# Exploring a minibinder against acylphosphatase

The target is acylphosphatase from Hyphomicrobiales.

Target sequence: MAQASNAREQMILRGEFSAGSFVPWIEAYAHKLGLTGIIQKADSGRIELQLEGPPELVDAMEVGCLLGPIDIWVETIERTPDTEPPQHRV

Starting binder: MLEKLIEKLKSQGFNVYLVEKEKKGRKPKIGLIIEKEGYPPFALIPNDPSVSYEINKRALKAWARLIGEENPKDLLDAIDELFYLNNQ

The two are predicted to dock like this:
């Protein structure tokens, strides 16, 4: 059974990912945080990633990716929730 | 509060250090890395306002819970101090 607190989001990372080492790093980092991560596309300048897990841990994943490993430069991250809740912000 | 946080984490066996990443034409990123074998990793980027203050706080709360810190007030106060100082 899925837990009620899980978020499912897409992240699009843009930057300079000259080595293929960023994808394994992303997968290891997500695993250590307890998230499920699926790489949907990856090349030297863009990675499209789907994450599922507690929303605060998805936030931690974003911060970790923005810093990244030493040989990687992340320019931007765009987050898109798979199900955007109604805007009942109050 | 940051110095206190760093000393606390180091006394618990975490490796805590700063990294600076540079790219020409961009503001450098200053990351605080907190790591220990067998524990979830954590990073902060206190000098990057494009990382939402709310996201940094939420991420720290989750990480603190993962490492068994039941009351993360000191950790949150350290983030507040870092964010305040970097935006003066």
């Amino acid at each position: 059974m899925a837990q009620a607190s899980n978020a499912r989001e897409q992240m699009i990372l843009r930057g300079e990912f000259s080595a293929g080492s960023f994808v394994p790093w992303i997968e290891a980092y997500a695993h250590k945080l307890g998230l499920t991560g699926i790489i949907q596309k990856a090349d030297s300048g863009r990675i499209e990633l789907q994450l599922e897990g507690p929303p605060e841990l998805v936030d931690a994943m974003e911060v970790g990716c923005l810093l990244g490993p030493i040989d990687i430069w992340v320019e931007t991250i765009e987050r898109t929730p798979d199900t955007e809740p109604p805007q009942h912000r109050v | 509060m940051l110095e206190k946080l760093i000393e606390k984490l180091k006394s618990q066996g975490f490796n805590v250090y700063l990294v600076e990443k540079e790219k020409k034409g961009r503001k450098p990123k200053i990351g605080l890395i907190i790591e220990k074998e067998g524990y979830p990793p954590f990073a902060l980027i206190p000098n990057d306002p494009s990382v939402s203050y709310e996201i940094n706080k939420r991420a720290l709360k989750a990480w603190a819970r993962l490492i068994g810190e039941e009351n993360p007030k000191d950790l949150l106060d350290a983030i507040d101090e870092l964010f305040y100082l970097n935006n003066q």

All structures and binding changes described here are computational predictions, not experimental observations.

## Asn56Gln

Problem: In the starting binder, our initial reference, Asn56 on helix 2 only grazes the target's Val63. What does the longer glutamine do?

Solution: The modelled interaction gets stronger, and this mutant becomes the reference. Gln56 rests against Val63, probably because its extra methylene gives it the reach. Contacts also shift elsewhere, with the binder's Pro40 meeting the target's Lys32 and Leu33.

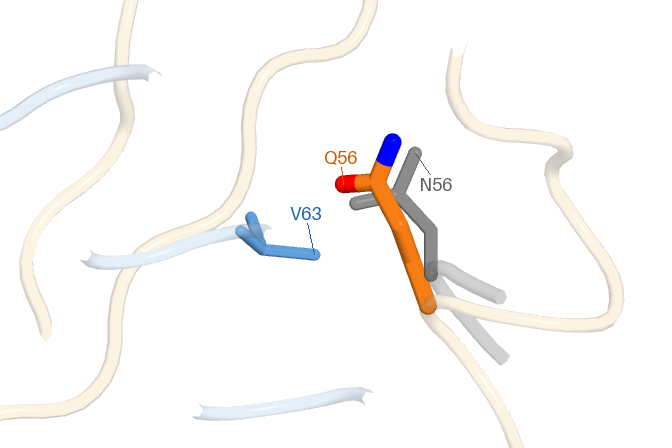
Asn56Gln beside target Val63, with the old side chain gray, the new one orange and target residues blue. The close-ups each come from a single predicted structure, whose polar contacts are dashed; a bond that most other predictions lack is treated as absent in the text.

## Ile55Lys

Problem: The binder's Ile55, also on helix 2, lies against the target's Asp59. How does lysine fare here?

Solution: The calculation favors it, so the change is kept. Lys55 still touches Asp59 and forms a salt bridge with target Glu62. Its positive charge seems to suit this acidic patch, despite the target's nearby Arg79.

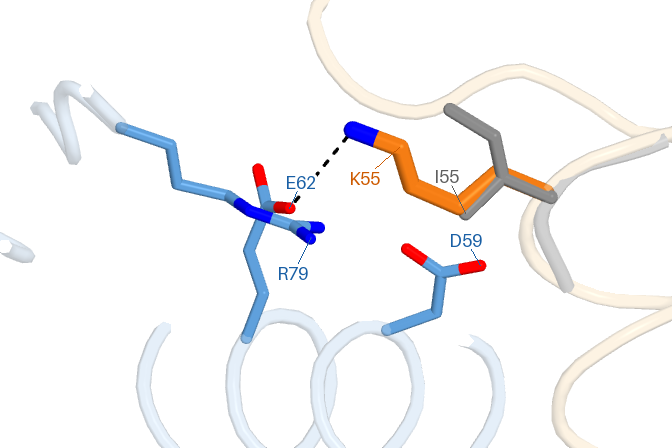
Ile55Lys with target Asp59, Glu62 and Arg79.

## Lys55Tyr

Problem: The binder's Lys55 now contacts target Asp59 and Glu62. What if tyrosine takes its place?

Solution: The modelled interface deteriorates sharply, and lysine stays. Tyr55 hydrogen-bonds to target Asp59, Glu62 and Arg79, but the salt bridge goes, and binder Val51 loses contact with target Glu62 and Leu66. The bulky ring may disturb the surrounding fit.

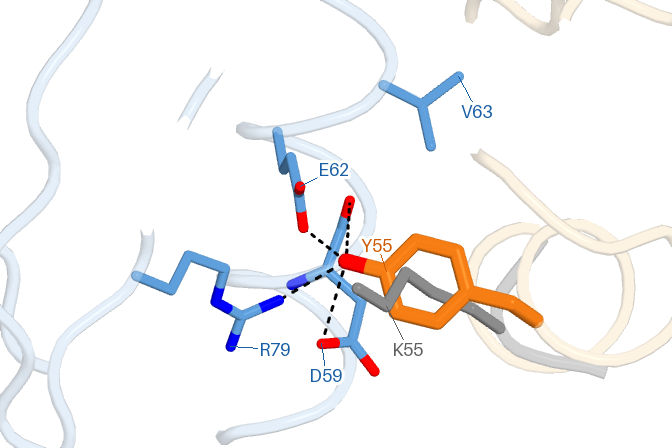
Lys55Tyr with target Asp59, Glu62, Val63 and Arg79.

## Ala62Trp

Problem: Ala62, on the binder's helix 2, sits against target Glu56 and Leu57. How does the much larger tryptophan compare?

Solution: The modelled interaction gets weaker, so alanine remains. Trp62 keeps those partners and also reaches target Pro54. The contacts do not explain the loss, though space may be tight.

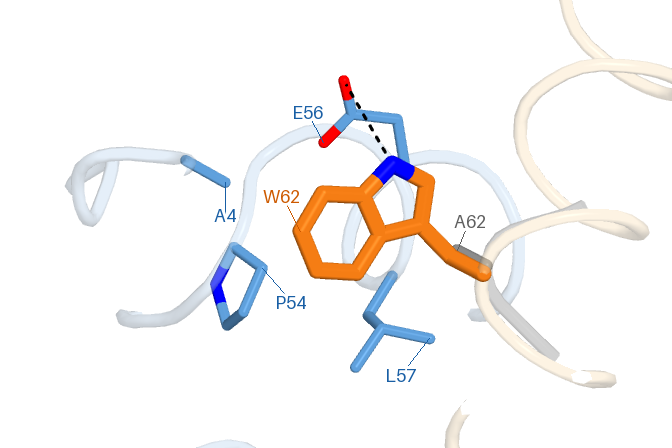
Ala62Trp near target Pro54, Glu56 and Leu57.

## Ala43Leu

Problem: On the binder's strand 3, Ala43 lightly brushes target Tyr29, Val63, Gly64 and Leu67. What happens with leucine?

Solution: The modelled interaction is essentially unchanged, and the reference stands. Leu43 fits more closely against Tyr29, Gly64 and Leu67, while binder Phe42, Ile45 and Val51 lose contacts. Gains and losses plausibly cancel.

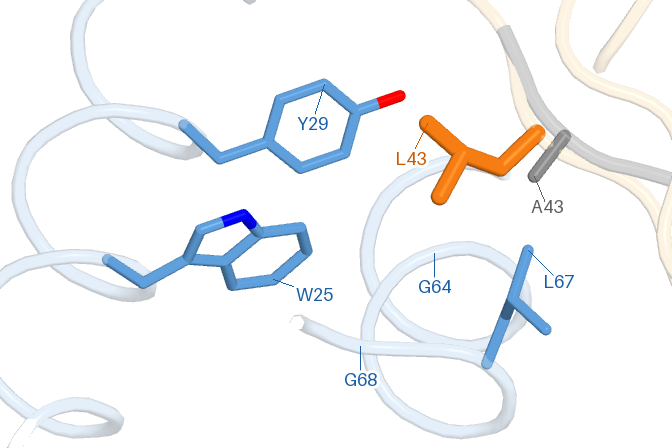
Ala43Leu among target Tyr29, Gly64 and Leu67.

## Leu44Ile/Leu66Ile

Problem: The binder's Leu44, on strand 3, skims target Val63, and its Leu66, on helix 2, touches target Leu33. What if both become isoleucine?

Solution: The calculation has no clear preference, and neither change is kept. Ile44 has no consistent target contact, while Ile66 switches to target Leu57, perhaps an even trade of hydrophobic partners.

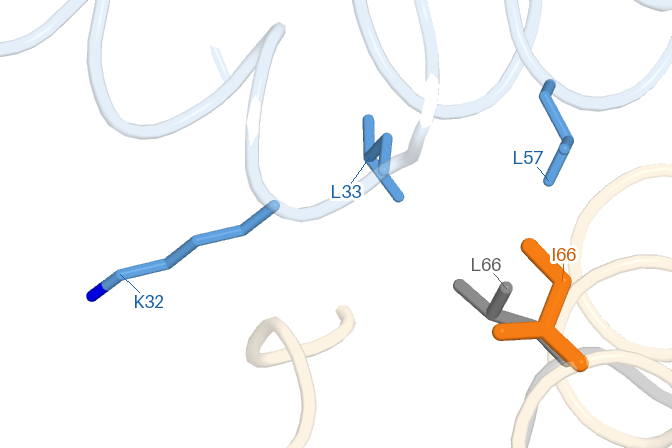
Leu66Ile with target Lys32, Leu33 and Leu57.

## Gly31Glu/Lys55Thr

Problem: The binder's Gly31, on strand 2, hardly reaches target Leu67, while its Lys55 engages target Asp59 and Glu62. How do glutamate and threonine fare in their respective places?

Solution: The modelled interface holds about level, so the reference stays. Both new residues only graze the target, and the Glu62 salt bridge disappears. Binder Pro41, Phe42 and Ala43 gain hydrophobic contacts that may compensate, so the bridge appears dispensable in this combination.

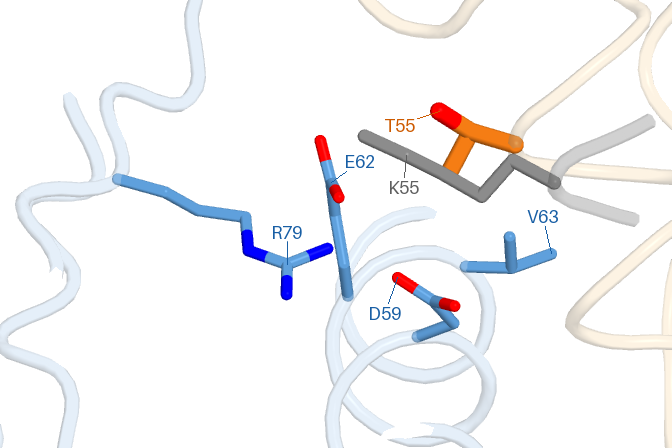
Lys55Thr with target Asp59, Glu62, Val63 and Arg79.

## Arg26Lys/Phe42Ile

Problem: The binder's loop residue Arg26 lies against target Trp73 and forms a salt bridge with target Glu75. Its Phe42, on strand 3, touches target Ala60. What follows when they become lysine and isoleucine?

Solution: The modelled interface improves, and both changes enter the reference. Lys26 preserves the arginine's contacts, Ile42 touches the target only lightly, and binder Ala43 settles against target Leu67. That closer fit may help, but neither change can be credited alone.

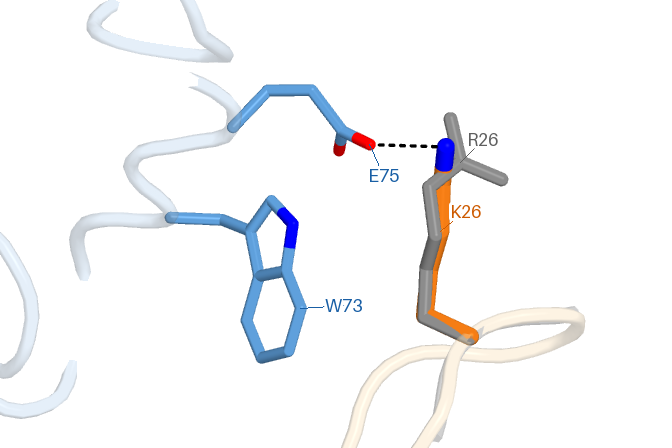
Arg26Lys beside target Trp73 and Glu75.

## Arg58Tyr

Problem: Arg58, on the binder's helix 2, makes a salt bridge with target Asp59. What does tyrosine do here?

Solution: It is strongly disfavored by the calculation and is dropped. Tyr58 merely brushes target Glu56, and binder Val51 loses contact with target Glu62. The missing charge pair with Asp59 is the likely cost.

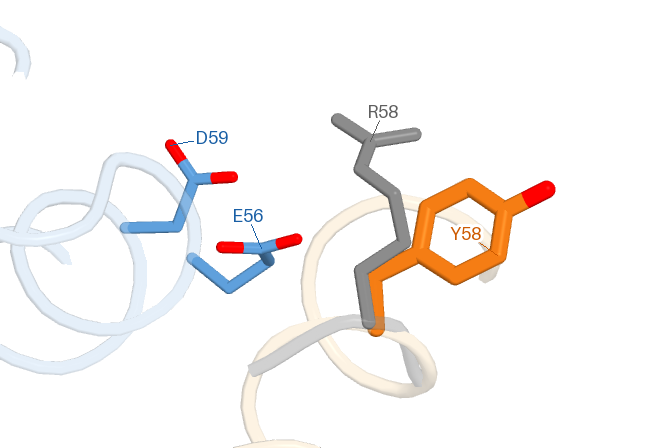
Arg58Tyr with target Glu56 and Asp59.

## Ala43Thr

Problem: The binder's Ala43 now rests against target Leu67. How does the small, polar threonine compare?

Solution: The modelled interaction weakens, and alanine stays. Thr43 touches target Gly64 and Leu67 and hydrogen-bonds to target Tyr29, but the backbone of binder Pro41 loses its own bond to Tyr29. The new bond seems to displace an existing one.

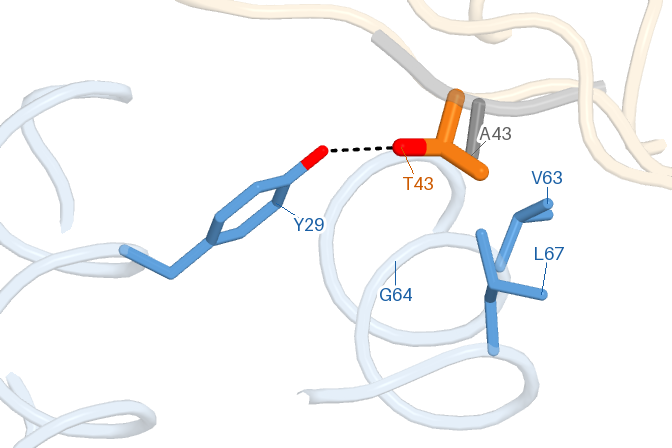
Ala43Thr with target Tyr29, Val63, Gly64 and Leu67.

## Ala43Trp

Problem: The binder's Ala43 offers target Leu67 just a methyl group. What about tryptophan's broad ring system?

Solution: The modelled interaction gets much weaker, so the mutant is set aside. Trp43 contacts target Trp25, Tyr29, Gly64 and Leu67, but binder Ile33 leaves Leu67 and binder Pro40 leaves Tyr29. The rings probably crowd out these neighbors.

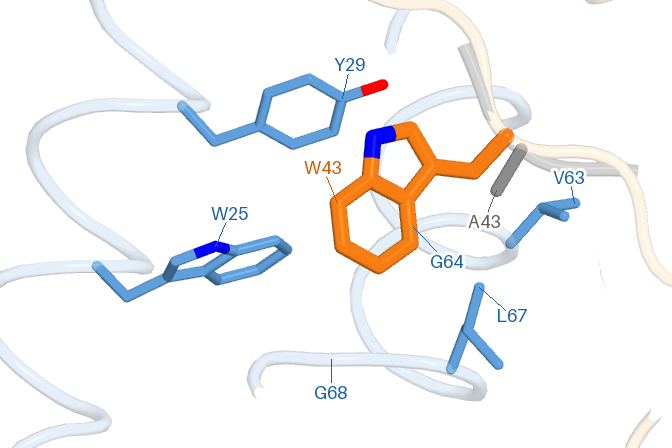
Ala43Trp among target Trp25, Tyr29, Gly64 and Leu67.

## Ala43Gln

Problem: Glutamine is flexible and polar. What happens when it replaces binder Ala43 against target Leu67?

Solution: The calculation disfavors it, leaving the reference intact. Gln43 touches target Trp25 and Leu67 and makes hydrogen bonds, yet binder Pro40 and Ile45 lose hydrophobic contacts. Since leucine is tolerated in an earlier reference, polarity may matter here alongside size.

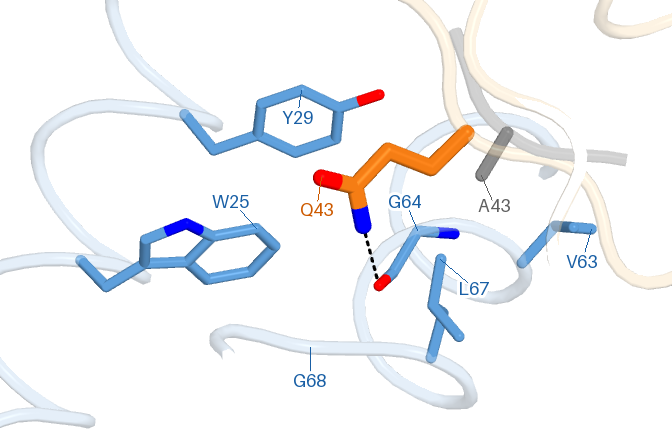
Ala43Gln among target Trp25, Tyr29, Gly64 and Leu67.

## Lys29Val/Pro41Val

Problem: The binder's Lys29, on strand 2, hydrogen-bonds to the target backbone at Leu66 and Val74 and touches target Trp73. Its loop residue Pro41 rests against and hydrogen-bonds to target Tyr29. What if both become valine?

Solution: The modelled interface deteriorates badly, and neither change is kept. Val29 still touches Trp73 but cannot supply lysine's hydrogen bonds. Val41 retains the backbone bond to Tyr29 but loses the packing. Either loss, or both, could be responsible.

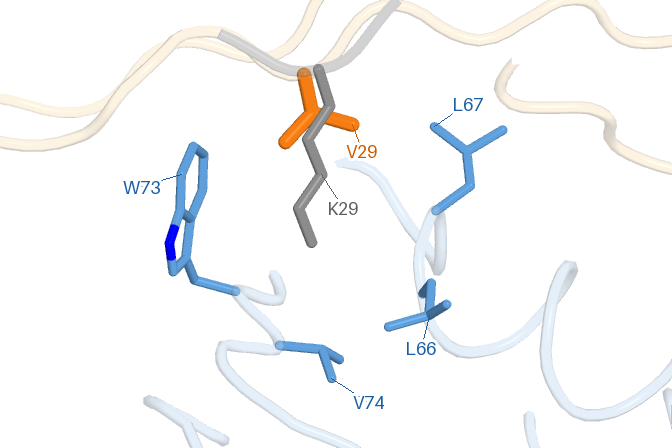
Lys29Val with target Leu66, Leu67, Trp73 and Val74.

## Lys23Ala

Problem: Lys23, in a binder loop, touches target Trp73 and forms a salt bridge with target Glu16. What does trimming it to alanine do?

Solution: The modelled interaction stays about the same, and the reference keeps lysine. Ala23 holds on to Trp73 but loses Glu16. That salt bridge may contribute little, as is common when water competes for the charges.

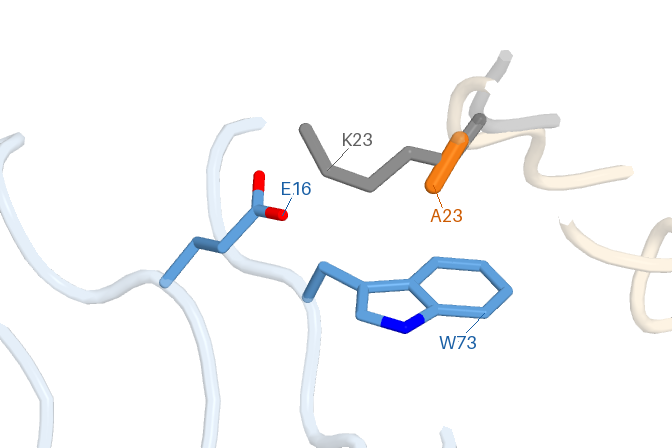
Lys23Ala beside target Glu16 and Trp73.

## Gln56Tyr

Problem: Gln56, on the binder's helix 2, leans against target Val63. How does an aromatic tyrosine fare?

Solution: The calculation heavily disfavors it, so glutamine remains. Tyr56 still meets Val63, but binder Ile45 loses that partner and binder Val51 loses target Glu62. The site seems to accept glutamine's length more readily than a rigid ring's width.

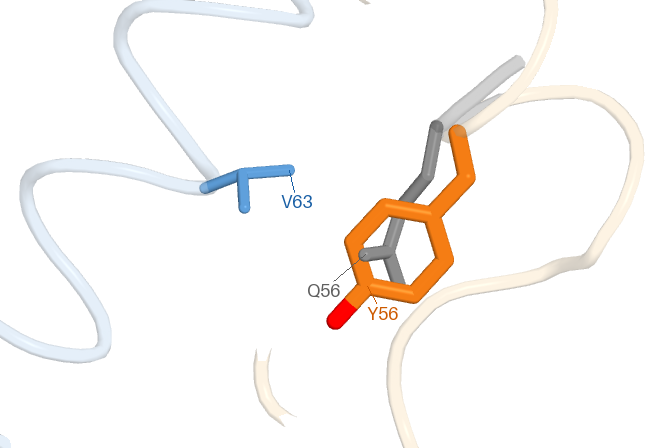
Gln56Tyr beside target Val63.

## Val19Phe/Leu66Gln

Problem: The binder's Val19, on strand 1, touches target Leu67, and its Leu66 touches target Leu33. What comes of changing them to phenylalanine and glutamine?

Solution: The modelled interface is about as good as before, and the pair is not carried forward. Phe19 keeps the Leu67 contact, while Gln66 hydrogen-bonds to the backbone of Leu33. Each position retains its partner, which may explain the even result.

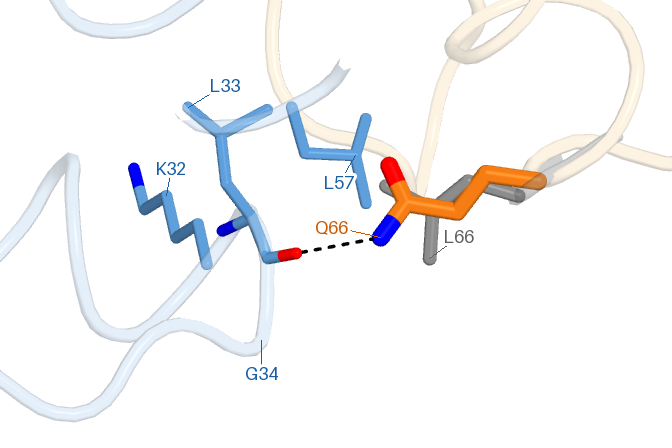
Leu66Gln with target Lys32, Leu33, Gly34 and Leu57.

## What this target wants from a binder

The best design carries Arg26Lys/Phe42Ile/Ile55Lys/Asn56Gln. Its modelled interaction is far stronger than the starting binder's, and its interface is predicted with confidence.

Final binder: MLEKLIEKLKSQGFNVYLVEKEKKGKKPKIGLIIEKEGYPPIALIPNDPSVSYEKQKRALKAWARLIGEENPKDLLDAIDELFYLNNQ

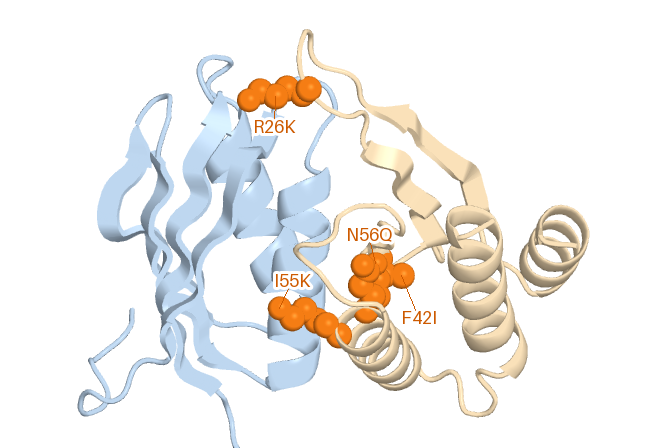
The final complex, with the target pale blue, the binder pale orange and the changed side chains as orange spheres.

The predictions favor a hydrophobic center, where binder Val19, Ile33, Ala43, Ile45 and Val51 cover the target's Val63, Leu66 and Leu67, joined by a slender glutamine at binder position 56. Alongside, binder Pro40 and Pro41 rest against target Tyr29.

Around this center, they favor positive side chains: binder Arg58 facing target Asp59 and, less strictly, binder Lys55 facing target Glu62. Binder Lys26 pairs with target Glu75, while binder Lys21 and Lys29 hydrogen-bond to the target backbone, though their individual contributions are untested.

The predictions argue against bulky aromatics at binder positions 43, 55, 56, 58 and 62, polar side chains at 43, and valines at 29 and 41 together. A new contact appears to be worth little when it costs the neighboring residues theirs.